Researcher: The target is holo-[acyl-carrier-protein] synthase from Lysinibacillus: MIIGLGFDLIDLTRITQLLERNNSGLEKLFFTDLEREQFEKIKNMKRRIEWVAGRIAAKEAFVKAIGTGFAKNVGFQEIEIISNPLGKPEVKYLKPIELIFPAYHNVEFFLTITHSQLSAGAVVVIQGIPTIKE

The starting binder is a nanobody: EVQLVESGGGLVQTGGSLRLSCTASGSTGGFYNMGWYRQVPGTQYELVAGISISGRTYYEDSVKGRFTISRDNAKNTLYLQMNSLKPEDTGMYYCAGWFMGDNRYSWGQGTQVTVSS

Predicted complex (target, then binder):
């Protein structure tokens, strides 16, 4: 059953300003080592802005999809989004799932990211099966 | 809108210490990622130290072992303890952070740190 749904939209100009203002370190606060490896392969500045905006929107959508109350357990570096070889982004939660969904098993995350000329957006859907007895 | 106000800058001799404070005000949720940036005039901003909501820390190599970042979530306050200060630490120090849900990276006005010989 669907147990979570989240959506977020981020203005590309805010990411542009962030990357222009920051000499170093931004990626170390927002991204895991594996995400940074993928980011470093992107040389075109427009694509770098879109990538950063899309990943931030996706992580915010993920947090919205799980609800609230576990912000300590659900920071930017506890959520990992890696594109597969075909370029499809996939989301993982890097801590035990019981910290965010203790009453469910077989929890799965579904993600899509898109962008326009001005914005990046992401949707996260979460499915799971109740583990409580009947 | 969130406002960030830095304090604790000043003039100090080489080897001295300063503690920078940054207080967040506003009706938003929490800061997720916060950091201290420094700028020597005419240069880009450099992230000196950062801290995530989960407590992960980052330090620029030149400050490791000398600077300590911390946060007090009850007071919405970020700290930078700066020990064993060197002349190359001289610059304008800015507090900055990301509010999840607002899609905004907020910056303070800065506080000057000057380290004399």
């Amino acid at each position: 059953m669907i147990i979570g749904l989240g959506f977020d939209l981020i203005d590309l100009t805010r990411i542009t300003q962030l990357l222009e203002r920051n000499n170093s370190g931004l990626e170390k606060l927002f991204f895991t080592d594996l995400e940074r490896e993928q980011f470093e392969k992107i040389k075109n500045m427009k694509r770098r802005i879109e990538w950063v905006a899309g990943r931030i929107a996706a992580k915010e959508a993920f947090v919205k999809a799980i609800g609230t109350g576990f912000a300590k357990n659900v920071g930017f570096q506890e959520i990992e989004i890696i594109s597969n070889p075909l370029g499809k982004p996939e989301v993982k939660y890097l801590k035990p799932i019981e910290l965010i969904f203790p009453a469910y098993h077989n929890v799965e995350f579904f993600l899509t990211i898109t962008h326009s000329q001005l914005s990046a957006g992401a949707v996260v859907v979460i499915q799971g099966i109740p583990t409580i007895k009947e | 809108e969130v406002q960030l106000v830095e304090s604790g800058g000043g003039l100090v001799q080489t080897g001295g210490s300063l503690r920078l404070s940054c207080t967040a005000s506003g009706s938003t949720g929490g800061f997720y990622n916060m950091g201290w940036y420094r700028q020597v005039p005419g240069t880009q901003y450099e992230l000196v130290a950062g801290i995530s909501i989960s407590g992960r820390t980052y330090y620029e190599d030149s400050v490791k072992g000398r600077f300590t970042i911390s946060r007090d979530n009850a007071k919405n306050t970020l700290y930078l303890q700066m020990n064993s200060l060197k002349p190359e630490d001289t610059g304008m120090y800015y507090c900055a952070g990301w509010f999840m849900g607002d899609n905004r990276y907020s910056w303070g006005q800065g506080t000057q740190v000057t380290v004399s010989s």

Where does it sit?

Modeller: On a largely helical site, where the target's I10, L29, F30, I56 and F76 offer hydrophobic surface. Charged residues, including D8, R14, E60 and E78, and the loops around N22 and F70 also take part. Every pose and outcome here comes from structure prediction, and none has been measured. Positions run sequentially along each chain, without an antibody numbering scheme.

Researcher: Each mutant is compared with the incumbent, the best design so far. What does the binder change N33→F do in CDR1?

Modeller: Predicted affinity decreases sharply. The asparagine rests against the target's L29 and hydrogen-bonds to its backbone. With phenylalanine, no reliable pose emerges, so there are no new contacts to inspect. The hydrogen bond is presumably lost, and the ring may be too large for the space.

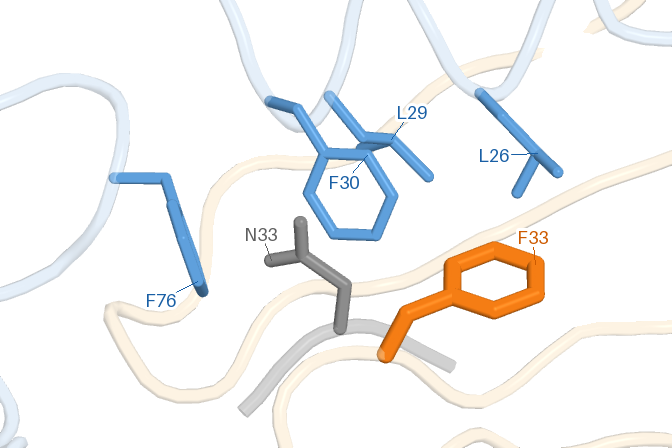
N33→F near target L29, F30 and F76, with the old side chain gray, the new one orange and target residues blue. In every panel, a dashed line is a polar contact in that particular model; the text counts only contacts that most of the models share.

Researcher: And R104→D, in CDR3?

Modeller: Predicted affinity is essentially unchanged. The arginine sits near the target's R14, positive beside positive, while the aspartate lies against that residue. Reversing the charge looks attractive, but no salt bridge appears, and the original repulsion may cost little. R104 stays.

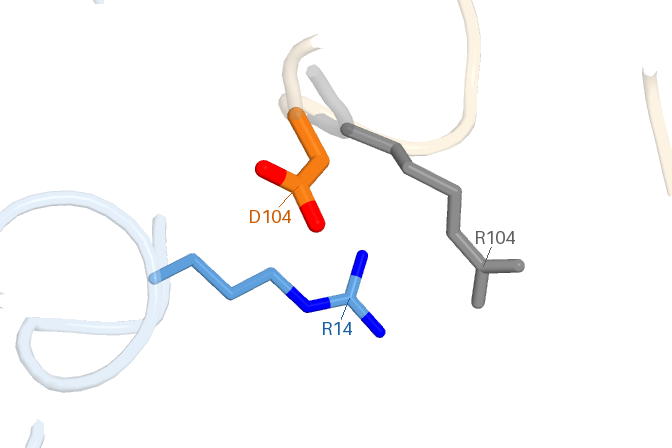
R104→D beside target R14.

Researcher: What about its neighbour, Y105→F?

Modeller: That leaves predicted affinity about level. Tyrosine touches the target's L18 and F30, and phenylalanine touches L18 and L26. Either ring seems able to cover this hydrophobic patch, which suggests the hydroxyl contributes little. The starting design remains the incumbent.

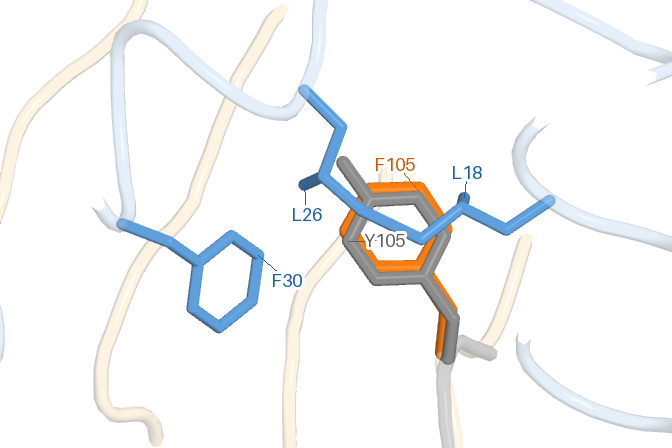
Y105→F with target L18, L26 and F30.

Researcher: How does W98→M, also in CDR3, fare?

Modeller: There is a large decrease in predicted affinity. Tryptophan nestles among the target's I10, F30, I56 and F76 and donates a hydrogen bond to E60. The methionine mutant cannot be placed with confidence. Methionine is hydrophobic too, but it probably cannot replace a broad ring that also carries a donor.

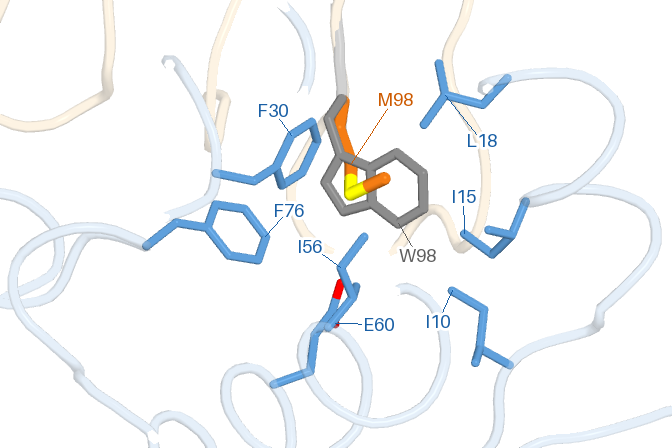
W98→M laid onto the earlier design's pose, among target I10, F30, I56, E60 and F76.

Researcher: What happens with G50→M in CDR2?

Modeller: Predicted affinity decreases steeply. Glycine only grazes the target's L29, and the mutant has no dependable pose. A light contact need not mean there is a cavity to fill: having no side chain may be what lets L29 come so close.

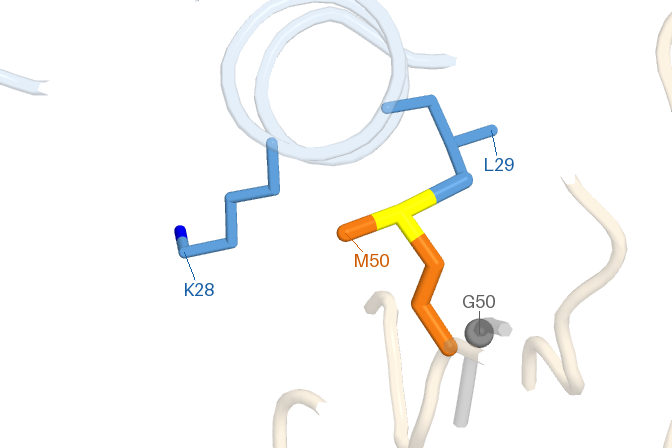
G50→M near target K28 and L29.

Researcher: And G50→I?

Modeller: Again predicted affinity decreases greatly. The faint contact with the target's L29 gives way to an uncertain complex. Flexible methionine and branched isoleucine fare alike, which points to size more than shape.

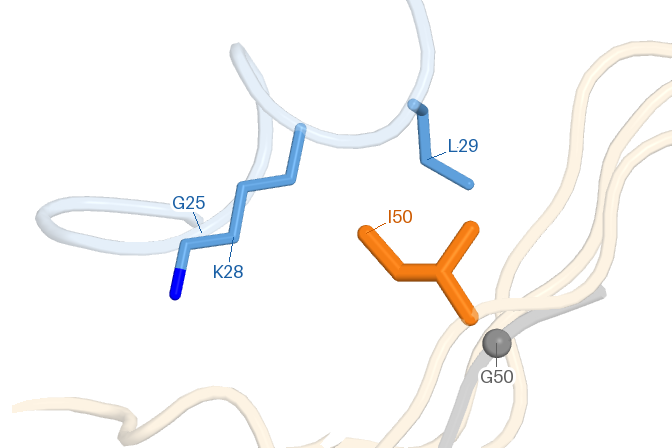
G50→I with target G25, K28 and L29.

Researcher: What comes of the pair N33→Y + G50→V?

Modeller: A large decrease in predicted affinity. Both original residues meet the target's L29, and the mutant yields no trustworthy arrangement. Neither change can be blamed alone, although each echoes an earlier loss, with a ring at 33 and added bulk at 50. Neither is kept.

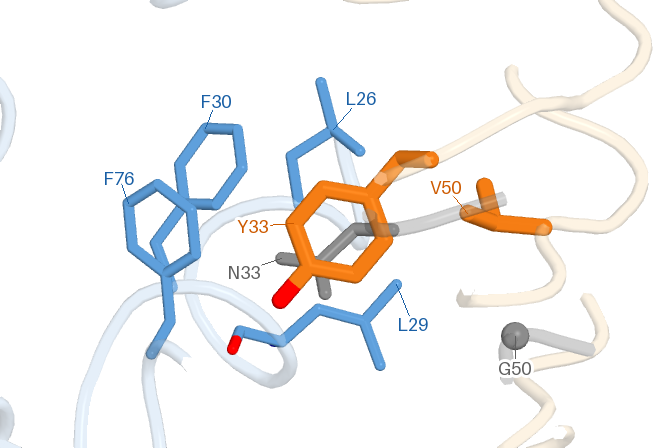
N33→Y + G50→V near target L26, L29, F30 and F76.

Researcher: What about N33→I + M100→R, in CDR1 and CDR3?

Modeller: Predicted affinity increases, and this mutant becomes the incumbent. Isoleucine gives up the hydrogen bond to the target's L29 but still touches it, and also reaches F30 and F76. Methionine at 100 lies against the target's V63, whereas arginine just brushes T68. Elsewhere, the binder's N103 loses its bond to the backbone of target L9. A better hydrophobic fit at 33 is a plausible reason for the gain, but the changes arrive together, so the credit cannot be assigned.

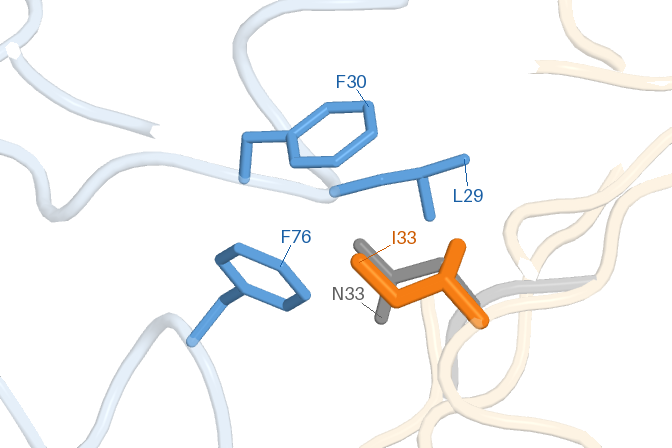
N33→I with target L29, F30 and F76.

Researcher: On that background, what does W98→Y do?

Modeller: It decreases predicted affinity. Tyrosine keeps the hydrogen bond to the target's E60 and the contacts with F30 and F76, but loses I56. The smaller ring apparently fills the pocket less completely.

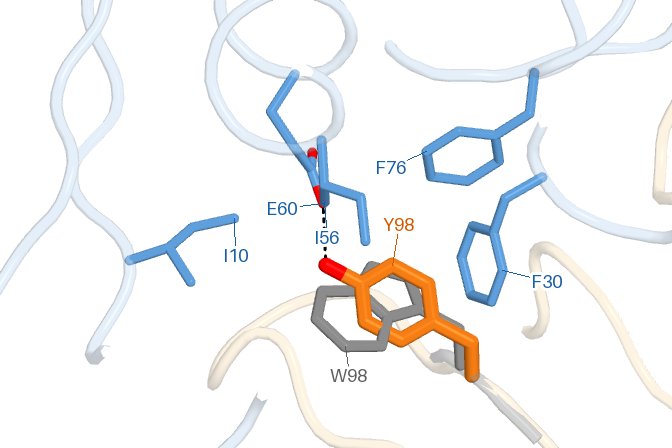
W98→Y among target F30, I56, E60 and F76.

Researcher: And W98→K?

Modeller: Here predicted affinity decreases heavily. Lysine forms a salt bridge with the target's E60 and still meets F30, but I56 and F76 are lost. Pairing the charge probably cannot repay the missing ring and the cost of drawing lysine out of water. W98 stays.

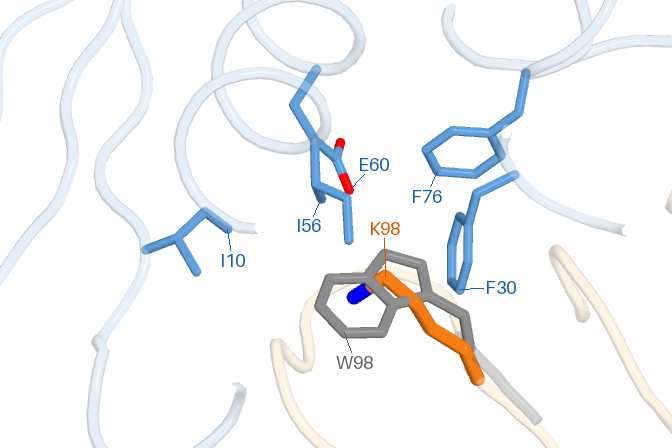
W98→K among target F30, I56, E60 and F76.

Researcher: How about S54→N in CDR2?

Modeller: Predicted affinity decreases. Serine hydrogen-bonds to the target's E78. Asparagine does too, and also leans on K72 and bonds to its backbone. However, binder I53 loses target A71, and binder Y105 loses target F30. The local gains may come at the price of a poorer fit elsewhere, and serine is retained.

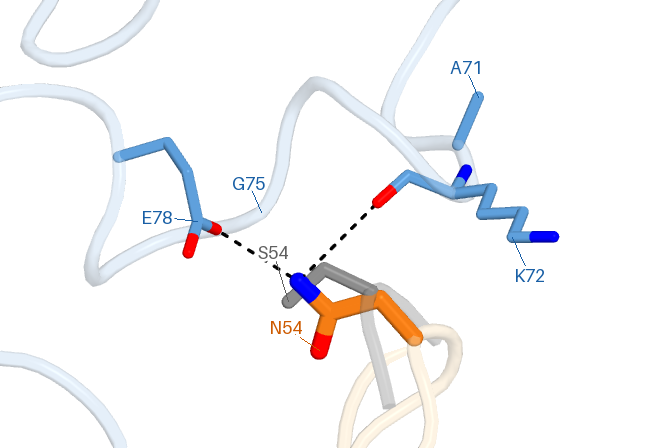
S54→N near target A71, K72 and E78.

Researcher: What does N103→H do in CDR3?

Modeller: It increases predicted affinity and is carried forward. In the incumbent, asparagine only skims the target's D8, L9, I10, R14 and E60. Histidine settles against D8 and I10 and hydrogen-bonds to D8, while its backbone bonds to R14. A polar ring seems well suited to a strand that presents an acid beside a hydrophobic side chain.

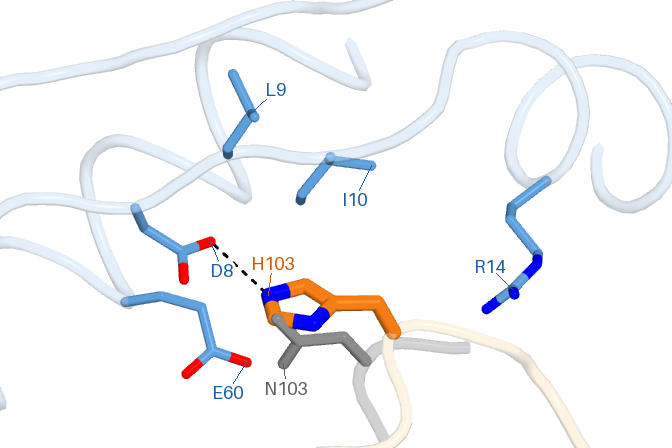
N103→H with target D8, I10 and R14.

Researcher: And Y32→I in CDR1?

Modeller: Predicted affinity increases, giving a new incumbent. Both side chains touch the target's F70 and F76, so their own contacts do not explain it. Elsewhere, binder W98 regains target I10, and binder R100 bonds to the backbone of target F70. The smaller residue may let CDR3 seat more closely.

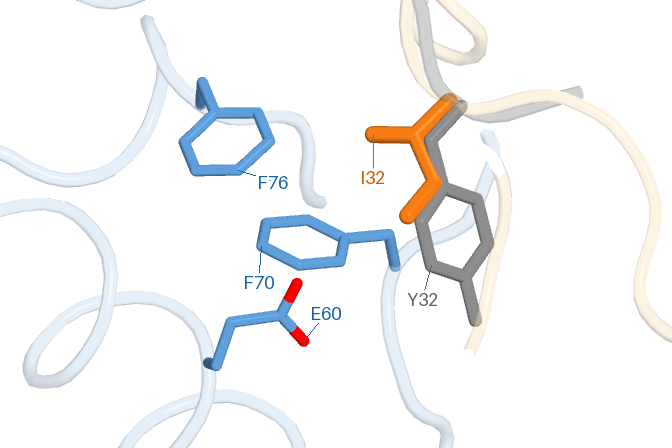
Y32→I near target E60, F70 and F76.

Researcher: What follows from I32→V + S54→K?

Modeller: Predicted affinity decreases substantially, and neither change is kept. Valine retains the target's F70 and F76. Lysine lies along K72 and E78 and bonds to the K72 backbone, but serine's hydrogen bond to E78 disappears, and binder I53 loses target F70. This fits a preference for a small residue at 54, though valine may share the blame.

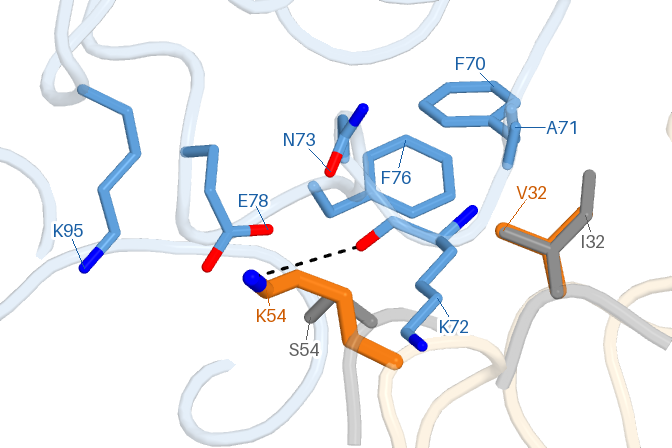
I32→V + S54→K with target F70, K72, F76 and E78.

Researcher: How does I53→R in CDR2 compare?

Modeller: Predicted affinity holds about steady. Arginine keeps isoleucine's contacts with the target's F70 and A71 and adds a hydrogen bond to the F70 backbone. In the binder's framework, Q44 and Y45 gain bonds to target N22 while Y37 loses touch with it. The extra bonds bring no clear benefit, so I53 stays.

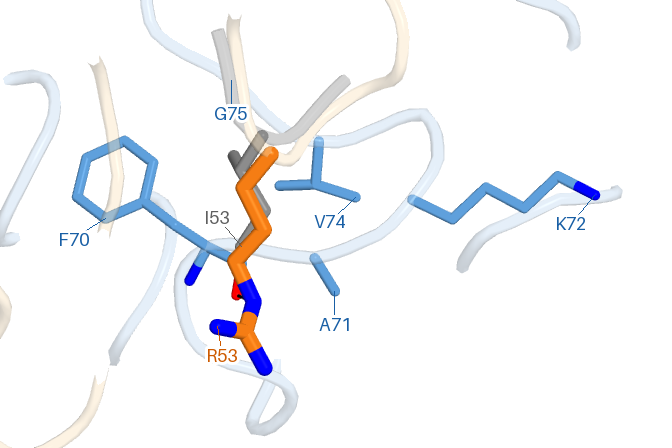
I53→R beside target F70, A71 and K72.

Researcher: And G50→D?

Modeller: Predicted affinity decreases. Aspartate presses on the target's L29, which glycine hardly reaches, and binder I33 loses target F30 and F76. Binder Q44 and Y45 again take over target N22 from Y37. A carboxylate is a poor partner for leucine, and its bulk may push CDR1 off the hydrophobic patch. Glycine stays.

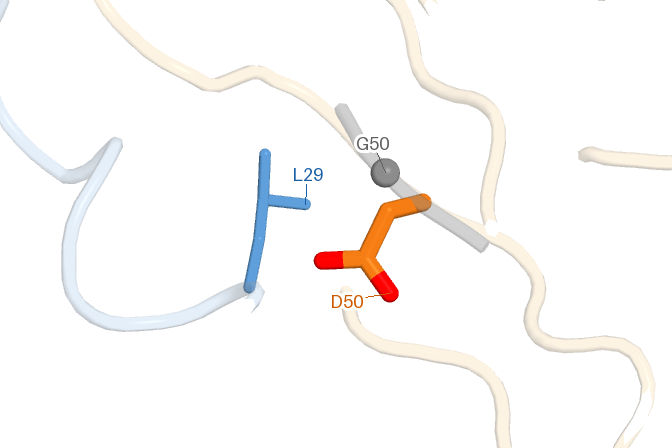
G50→D beside target L29.

Researcher: Which design comes out best overall?

Modeller: The one carrying Y32→I + N33→I + M100→R + N103→H: EVQLVESGGGLVQTGGSLRLSCTASGSTGGFIIMGWYRQVPGTQYELVAGISISGRTYYEDSVKGRFTISRDNAKNTLYLQMNSLKPEDTGMYYCAGWFRGDHRYSWGQGTQVTVSS

Its predicted affinity is far higher than the starting design's, and its interface is modelled with confidence.

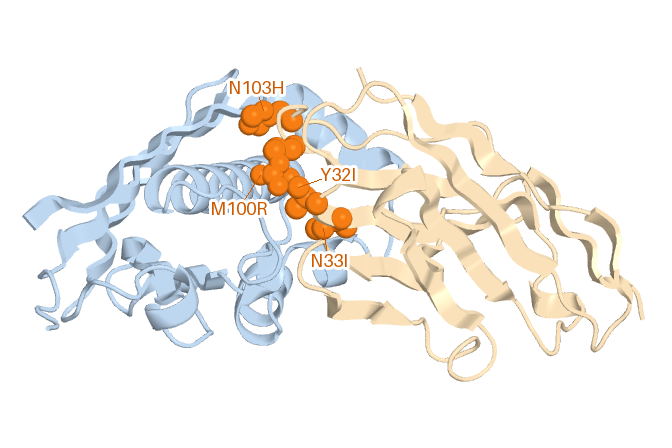
The final complex, with the target pale blue, the binder pale orange and side chains that differ from the start as orange spheres.

Researcher: So what does this target want from a binder?

Modeller: The predictions favor a hydrophobic centre built on tryptophan at binder position 98, which spans the target's I10, F30, I56 and F76 while bonding to E60. Beside it they favor isoleucine at 32, against target F70 and F76, and isoleucine at 33 together with arginine at 100, a pair whose contributions are not separated. At 103 they prefer histidine, a polar ring that engages target D8 and I10.

Small residues are favored in CDR2, with glycine at 50 facing target L29 and serine at 54 bonding to target E78. Binder positions 53, 104 and 105 each tolerate the one alternative tried. The salt bridge from binder R56 to target E78 and the framework contacts around target R21 to N23 persist, though their importance is untested.

The predictions argue against aromatic rings at 33, added bulk at 50, longer side chains at 54 and smaller replacements for W98. A new hydrogen bond or salt bridge is not expected to help if it costs the surrounding hydrophobic fit.